Student: Which surface does the binder cover? The target is a bacterial ASCH domain-containing protein.

Target sequence: MEAFPPLSQVMSKLNALGISLPDGPVTLDGYGDSPELSEELLALIRQGKKRAGTGLLWGHEVDQEPVPCVGDLQIVLDHHNEPALITRVVSTYIVPYSEVTAEYAAIEGEGDGSLEYWRQAHWRFFSRECEQLGRQPVESMPVVCCVFEVLHILPSPVAA

Starting 64-residue minibinder: MTPRQRVLRFHQAVEEGDYDRARRLLRRFKDDRELRRAIVRTYFKALGKSEAEAEAFIRRFEAQ

In silico complex, binder last:
Amino acid sequence: MEAFPPLSQVMSKLNALGISLPDGPVTLDGYGDSPELSEELLALIRQGKKRAGTGLLWGHEVDQEPVPCVGDLQIVLDHHNEPALITRVVSTYIVPYSEVTAEYAAIEGEGDGSLEYWRQAHWRFFSRECEQLGRQPVESMPVVCCVFEVLHILPSPVAA
Amino acid sequence: MTPRQRVLRFHQAVEEGDYDRARRLLRRFKDDRELRRAIVRTYFKALGKSEAEAEAFIRRFEAQ
């Protein structure tokens, strides 16, 4: 299997590109659970259509991993494990899946940006995570809504 | 959290020396002992850690 780059190596690459990050916690991240979905979601972010991501609170609880906090920085890798985007959390809140609003779904910007698309796509996505957790997906399952801003869109390794 | 996100967090935890966190994240991979061992060996090597360090981590994880 191909290893992800260490965060320290990624930070060195950013420094060589002249990119300085604001102070705050930094993590490496990725979107989607397949190469195809990852490519689709990153393209939406590059296009300015996607500015939110939604996680399942139960996963954070089981893993004992923190939910996103305002000011958190993410270096998002593409499906080739190359740094592609740098984002910063600007707001975060927890609601039942059934209470996600059309306004939030439009900010997340997947598909046609509609709440109906958001519900279908995220039901499928969270059902896969629930299966891994040994839980049943339910309408009241708590989700972590996370709105972000894009600080940098990084050059493609081929073009750079 | 996806399996890929979990491995990313595992790798960063090992890089930071937070082995308790690394072990918690590793437990979330299914009942696939060889996959878990491959993850540890791959990412310890990527961080420049010795094979002995990777094997000690595996021994402690599996002794629980």

Tutor: The binder's first helix lies along the target's N-terminal loop, around Phe4 and Pro6, and the strand from Val26 to Asp29. Its N-terminus and second helix face an acidic patch made of target Asp63, Glu65 and Glu129, while its third helix covers the start of the target chain. All structures and effects described here are computed, not measured.

Student: What does R4V/L25P do?

Tutor: It is expected to hurt badly. Binder Arg4 rests on target Phe4 and hydrogen-bonds to Asn81 and the Asp78 backbone, while binder Leu25 lies against Glu65. The mutant cannot be placed reliably. Valine cannot make those hydrogen bonds and proline tends to break helices, so either could be responsible.

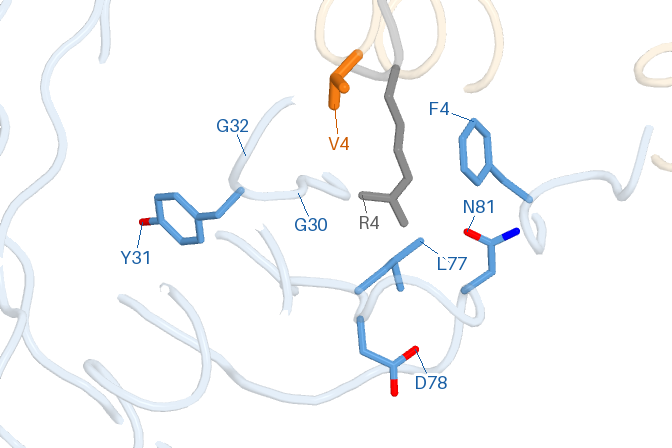
R4V laid onto the earlier pose near target Phe4, Asp78 and Asn81, with the old side chain gray, the new one orange and target residues blue. Each close-up shows one of several predicted models, with close polar atoms joined by dashes; the text goes by what most predictions agree on, which may be fewer bonds.

Student: And L25K/R28K?

Tutor: Computed binding goes down sharply. Binder Lys25 gains a salt bridge to target Glu65, but Lys28 lacks the one Arg28 makes to Asp63, and binder Arg21 loses its own to Glu65. Positive charge alone seems insufficient here; reach and geometry may matter too.

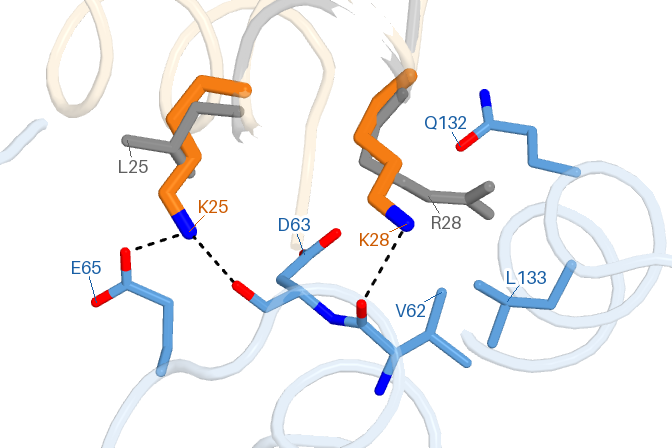
L25K and R28K beside target Val62, Asp63 and Glu65.

Student: What about Q12E?

Tutor: That is expected to reduce affinity. Binder Gln12 lies against target Leu7 and Thr27 and hydrogen-bonds to the Val26 backbone. Glutamate keeps only a hydrogen bond to Thr27. It has a similar shape, but cannot donate to a backbone carbonyl as an amide can, which may explain the loss.

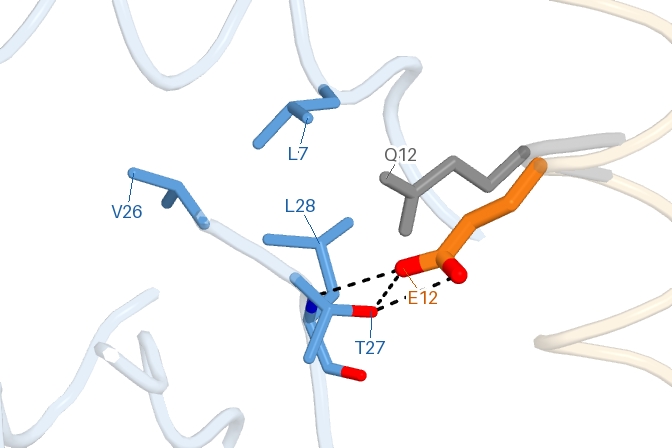
Q12E with target Leu7, Val26 and Thr27.

Student: How does Q12S compare with the starting design?

Tutor: Computed binding goes down here too. Serine makes no lasting contact with the target. It can donate a hydrogen bond, but is probably too short to reach the strand.

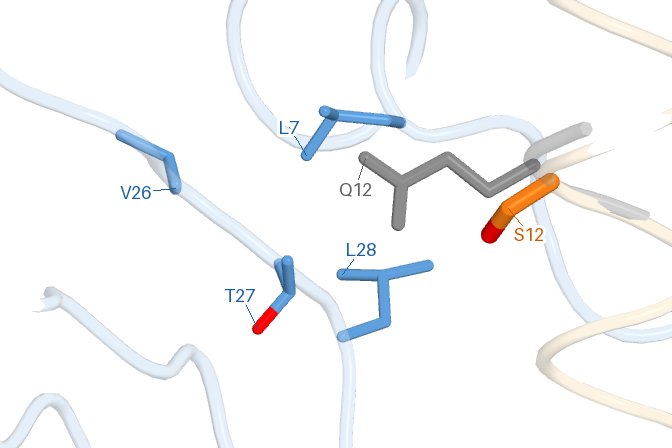
Q12S facing target Leu7, Val26 and Thr27.

Student: What happens with M1R/H11L?

Tutor: The pair is expected to help, and becomes the current lead. Binder Met1 only rests against target Asp63 and Glu65; Arg1 forms a salt bridge with Asp63 and keeps the backbone hydrogen bond to Glu129. Leu11 trades histidine's hydrogen bond to the target Phe4 backbone for nonpolar contact with that residue, and stays against Pro6. Binder Arg9 also switches its salt bridge from Glu65 to Asp29. Both substitutions suit their surroundings, so this mutant cannot divide the credit.

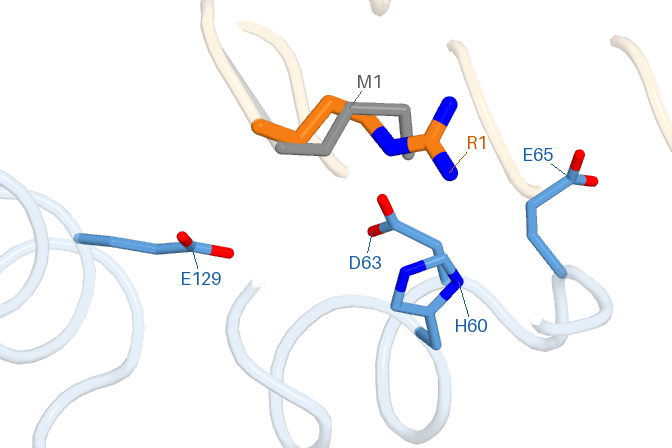
M1R among target His60, Asp63, Glu65 and Glu129.

Student: And L8I/Q12F on that lead?

Tutor: A large drop in affinity is expected. Binder Leu8 nestles among target Phe4, Leu28, Asp29 and, in this lead, Leu77, which isoleucine no longer touches. Phe12 lies against Leu7 and Thr27 but cannot make glutamine's hydrogen bond to Val26. Binder Arg28 also loses its salt bridge to Asp63.

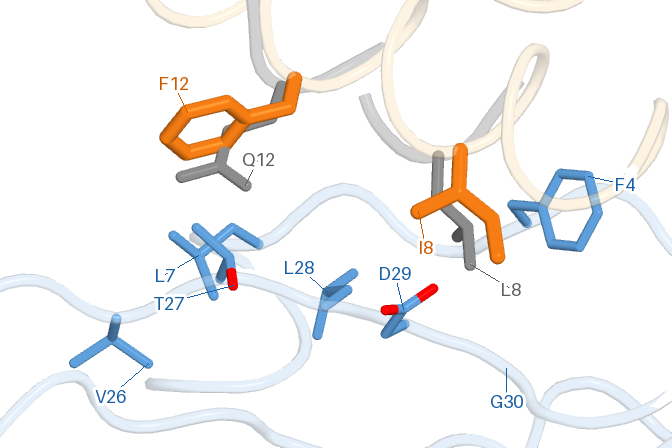
L8I and Q12F near target Phe4, Leu7, Thr27 and Leu28.

Student: What does L8I do alone?

Tutor: It is expected to hurt, though less than the pair. Ile8 again keeps target Phe4, Leu28 and Asp29 but misses Leu77. Branching closer to the backbone probably fits this hollow less well. The comparison suggests that Q12F adds a cost of its own.

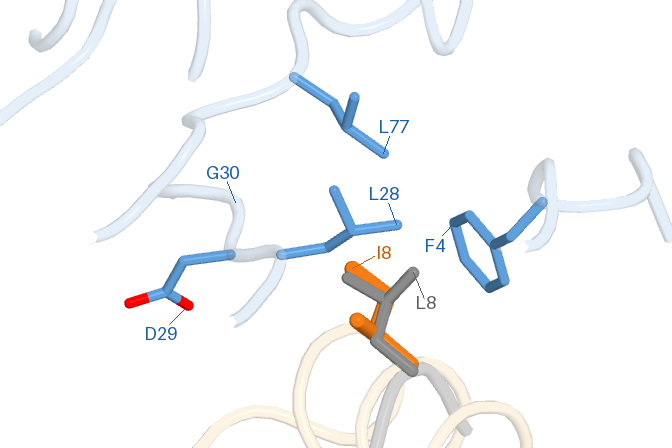
L8I with target Phe4, Leu28 and Leu77.

Student: How does Q5T/R9Y fare?

Tutor: Computed binding goes down steeply. In the current lead, binder Gln5 hydrogen-bonds to target Asp29 and the Gly30 backbone, and Arg9 pairs with Asp29. No dependable pose emerges for the mutant. Threonine is shorter and tyrosine is uncharged, so the hold on Asp29 may weaken from both sides.

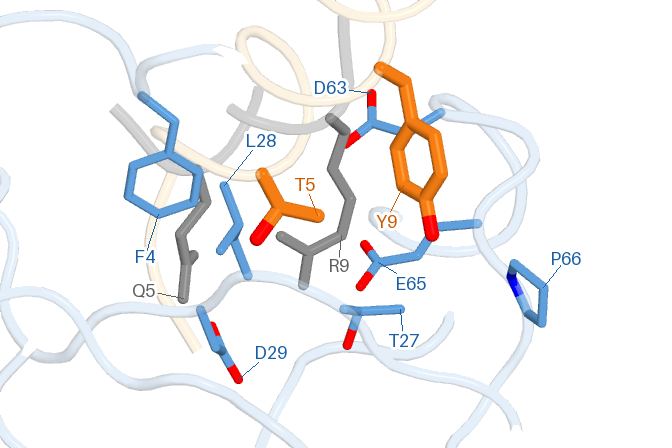
Q5T and R9Y near target Thr27, Asp29 and Glu65.

Student: What about R9A/Q12D?

Tutor: It is expected to reduce affinity greatly, and its placement is uncertain. Alanine cannot replace binder Arg9's salt bridge to target Asp29. Aspartate is shorter than Gln12 and lacks its donor for the Val26 backbone. Either change could loosen the helix from the strand.

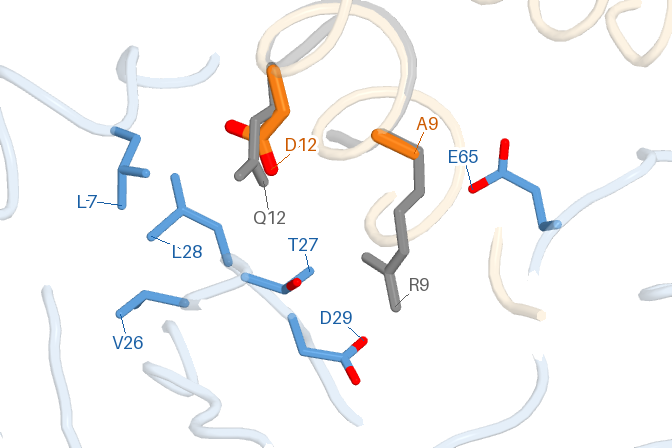
R9A and Q12D superposed on the earlier pose, with target Val26, Thr27 and Asp29.

Student: And L8Q?

Tutor: This substitution is expected to hurt severely. Binder Gln8 still touches target Phe4 and Asp29, and gains a hydrogen bond to the Asp29 backbone, but loses Leu28 and Leu77. The new bond apparently cannot pay for putting a polar group in a hydrophobic hollow.

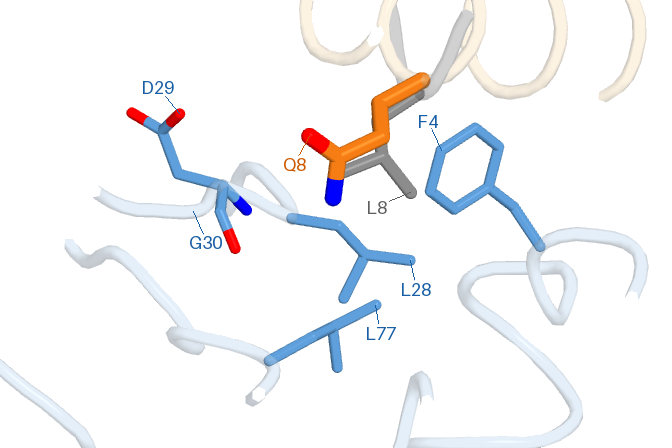
L8Q among target Phe4, Leu28, Asp29 and Leu77.

Student: What comes of R9N/R21V?

Tutor: Computed binding goes far down. Binder Arg9 and Arg21 form salt bridges with target Asp29 and Glu65, respectively, and neither replacement is charged. The loss of that attraction is a plausible cause, but without a trustworthy pose the new contacts are unknown.

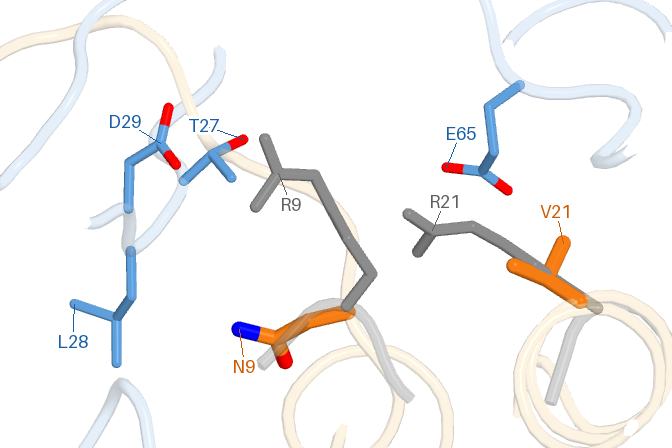
R9N and R21V overlaid on the earlier pose near target Asp29 and Glu65.

Student: And Q12Y/R28V?

Tutor: Affinity is expected to fall a long way, and again no convincing arrangement appears. Tyrosine puts a bulky ring where binder Gln12 bonds to the target Val26 backbone. Valine removes Arg28's salt bridge to Asp63 and probably its reach to Val62. The two effects cannot be separated.

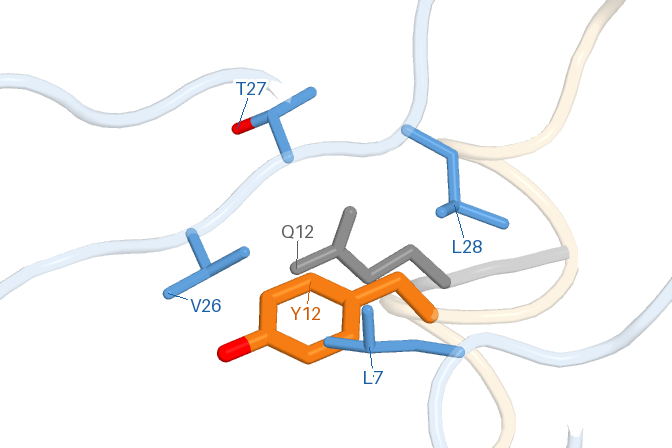
Q12Y placed on the earlier pose beside target Leu7, Val26 and Thr27.

Student: What does I58L do?

Tutor: Computed binding stays about the same. Position 58 is in the binder's fourth helix, and neither side chain makes steady contact with the target. The current lead remains M1R/H11L.

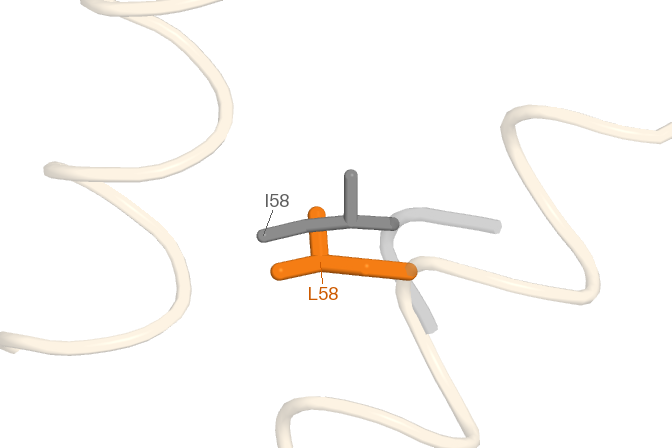
I58L, with no target residue close enough to draw.

Student: What about R6I/R36S?

Tutor: It is expected to enhance affinity, and is carried forward in the current lead. Binder Arg6 has a salt bridge to target Asp63, which Ile6 only grazes. Position 36, in the third helix, has no regular target contact before or after. Elsewhere, binder Arg28 gains a salt bridge to Glu129 and Arg1 settles against Glu65, while Arg9 loses its bridge to Asp29. Removing Arg6 may relieve crowding among positive charges, but the contacts do not establish which substitution helps.

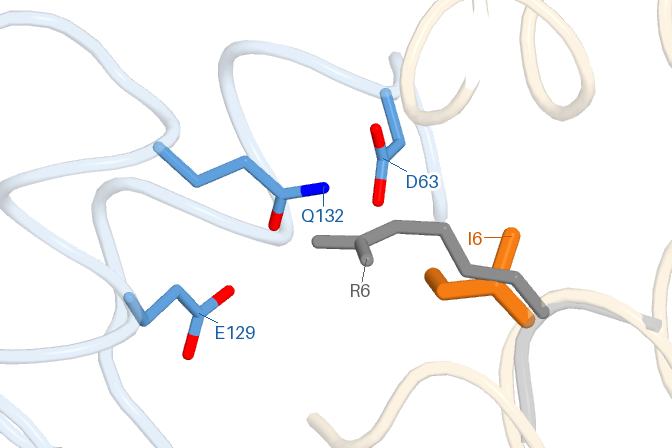
R6I near target Asp63, Glu129 and Gln132.

Student: What happens if R1M restores the original residue?

Tutor: That is expected to hurt a great deal. Binder Arg1 pairs with target Asp63, lies against Glu65 and bonds through its backbone to Glu129; with methionine, the binder has no reliable position. This single substitution shows that the lead depends on Arg1 in the predictions. The starting design tolerates methionine, perhaps because it still has Arg6 to pair with Asp63.

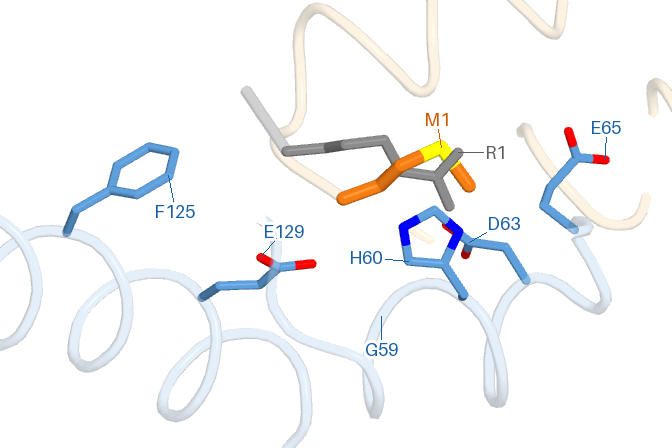
R1M laid over the earlier pose, with target Asp63, Glu65 and Glu129.

Student: And Y43H?

Tutor: Computed binding goes up, making this mutant the current lead. Like tyrosine, binder His43 sits against target Ala3 and Phe4 and hydrogen-bonds to the Phe4 backbone, but it also touches target Met1. Binder Thr42 regains contact with Ala3, and Arg1 adds a hydrogen bond to the Gly59 backbone. The smaller ring may let the third helix sit more snugly.

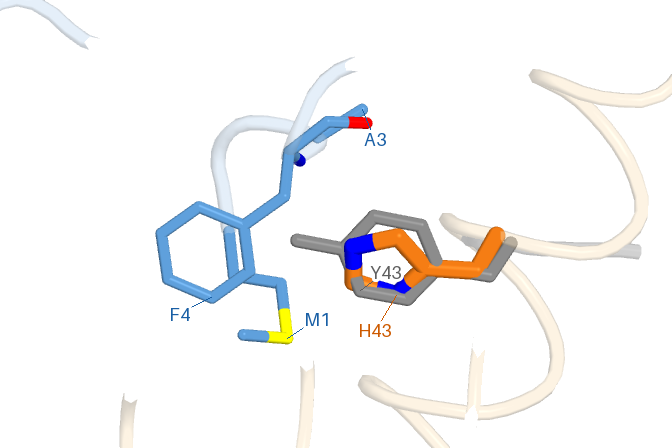
Y43H against target Met1, Ala3 and Phe4.

Student: How about R1M/R23K?

Tutor: It is expected to reduce affinity drastically, with no well-defined pose. Methionine cannot make binder Arg1's salt bridge to target Asp63, nor offer its side-chain donors near Gly59. Arg23, in the second helix, has no persistent target contact. R1M alone is similarly damaging in the previous lead, so it is the likelier cause.

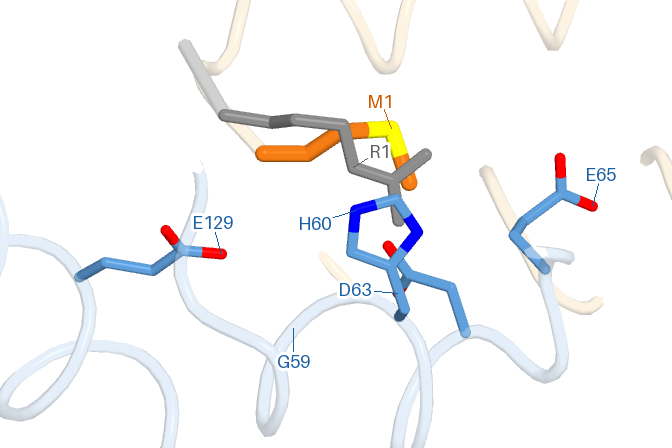
R1M set on the earlier pose near target Gly59, Asp63, Glu65 and Glu129.

Student: Which design comes out best overall?

Tutor: The one carrying M1R/R6I/H11L/R36S/Y43H. Its predicted binding is far better than the starting design's, and its interface is modelled with confidence.

Final sequence: RTPRQIVLRFLQAVEEGDYDRARRLLRRFKDDRELSRAIVRTHFKALGKSEAEAEAFIRRFEAQ

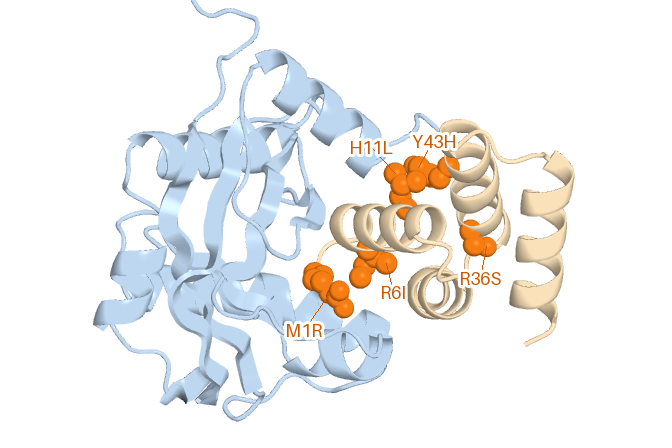
The whole final complex, with the target pale blue, the binder pale orange and side chains that differ from the start as orange spheres.

Student: So what does this target want from a binder?

Tutor: The predictions favor a hydrophobic center on the first helix, flanked by polar side chains of the right length. Leucine at binder position 8 suits target Phe4, Leu28 and Leu77 better than isoleucine or glutamine, with Val7 and Leu11 also covering Phe4. Glutamine at 12 reaches the Val26 backbone and outperforms acidic or short replacements; aromatic ones fare poorly too, though they appear only in pairs. Binder Arg4, Gln5 and Glu15 add hydrogen bonds around this center, but none is varied alone.

At the target's acidic patch, the predictions favor arginine at binder position 1, with Arg28 bridging Asp63 and Glu129 and Arg21 meeting Glu65. More positive charge is not automatically better, since the best design does without Arg6. Every mutant replacing binder Arg9, Arg21 or Arg28 fares badly, always with a second substitution, so keeping them is the cautious choice. Over the target's N-terminal loop, histidine is favored above tyrosine at binder position 43.

The main things to avoid are a polar residue at 8, losing the amide at 12, removing the charge at 1 and, on general grounds, proline within a contacting helix.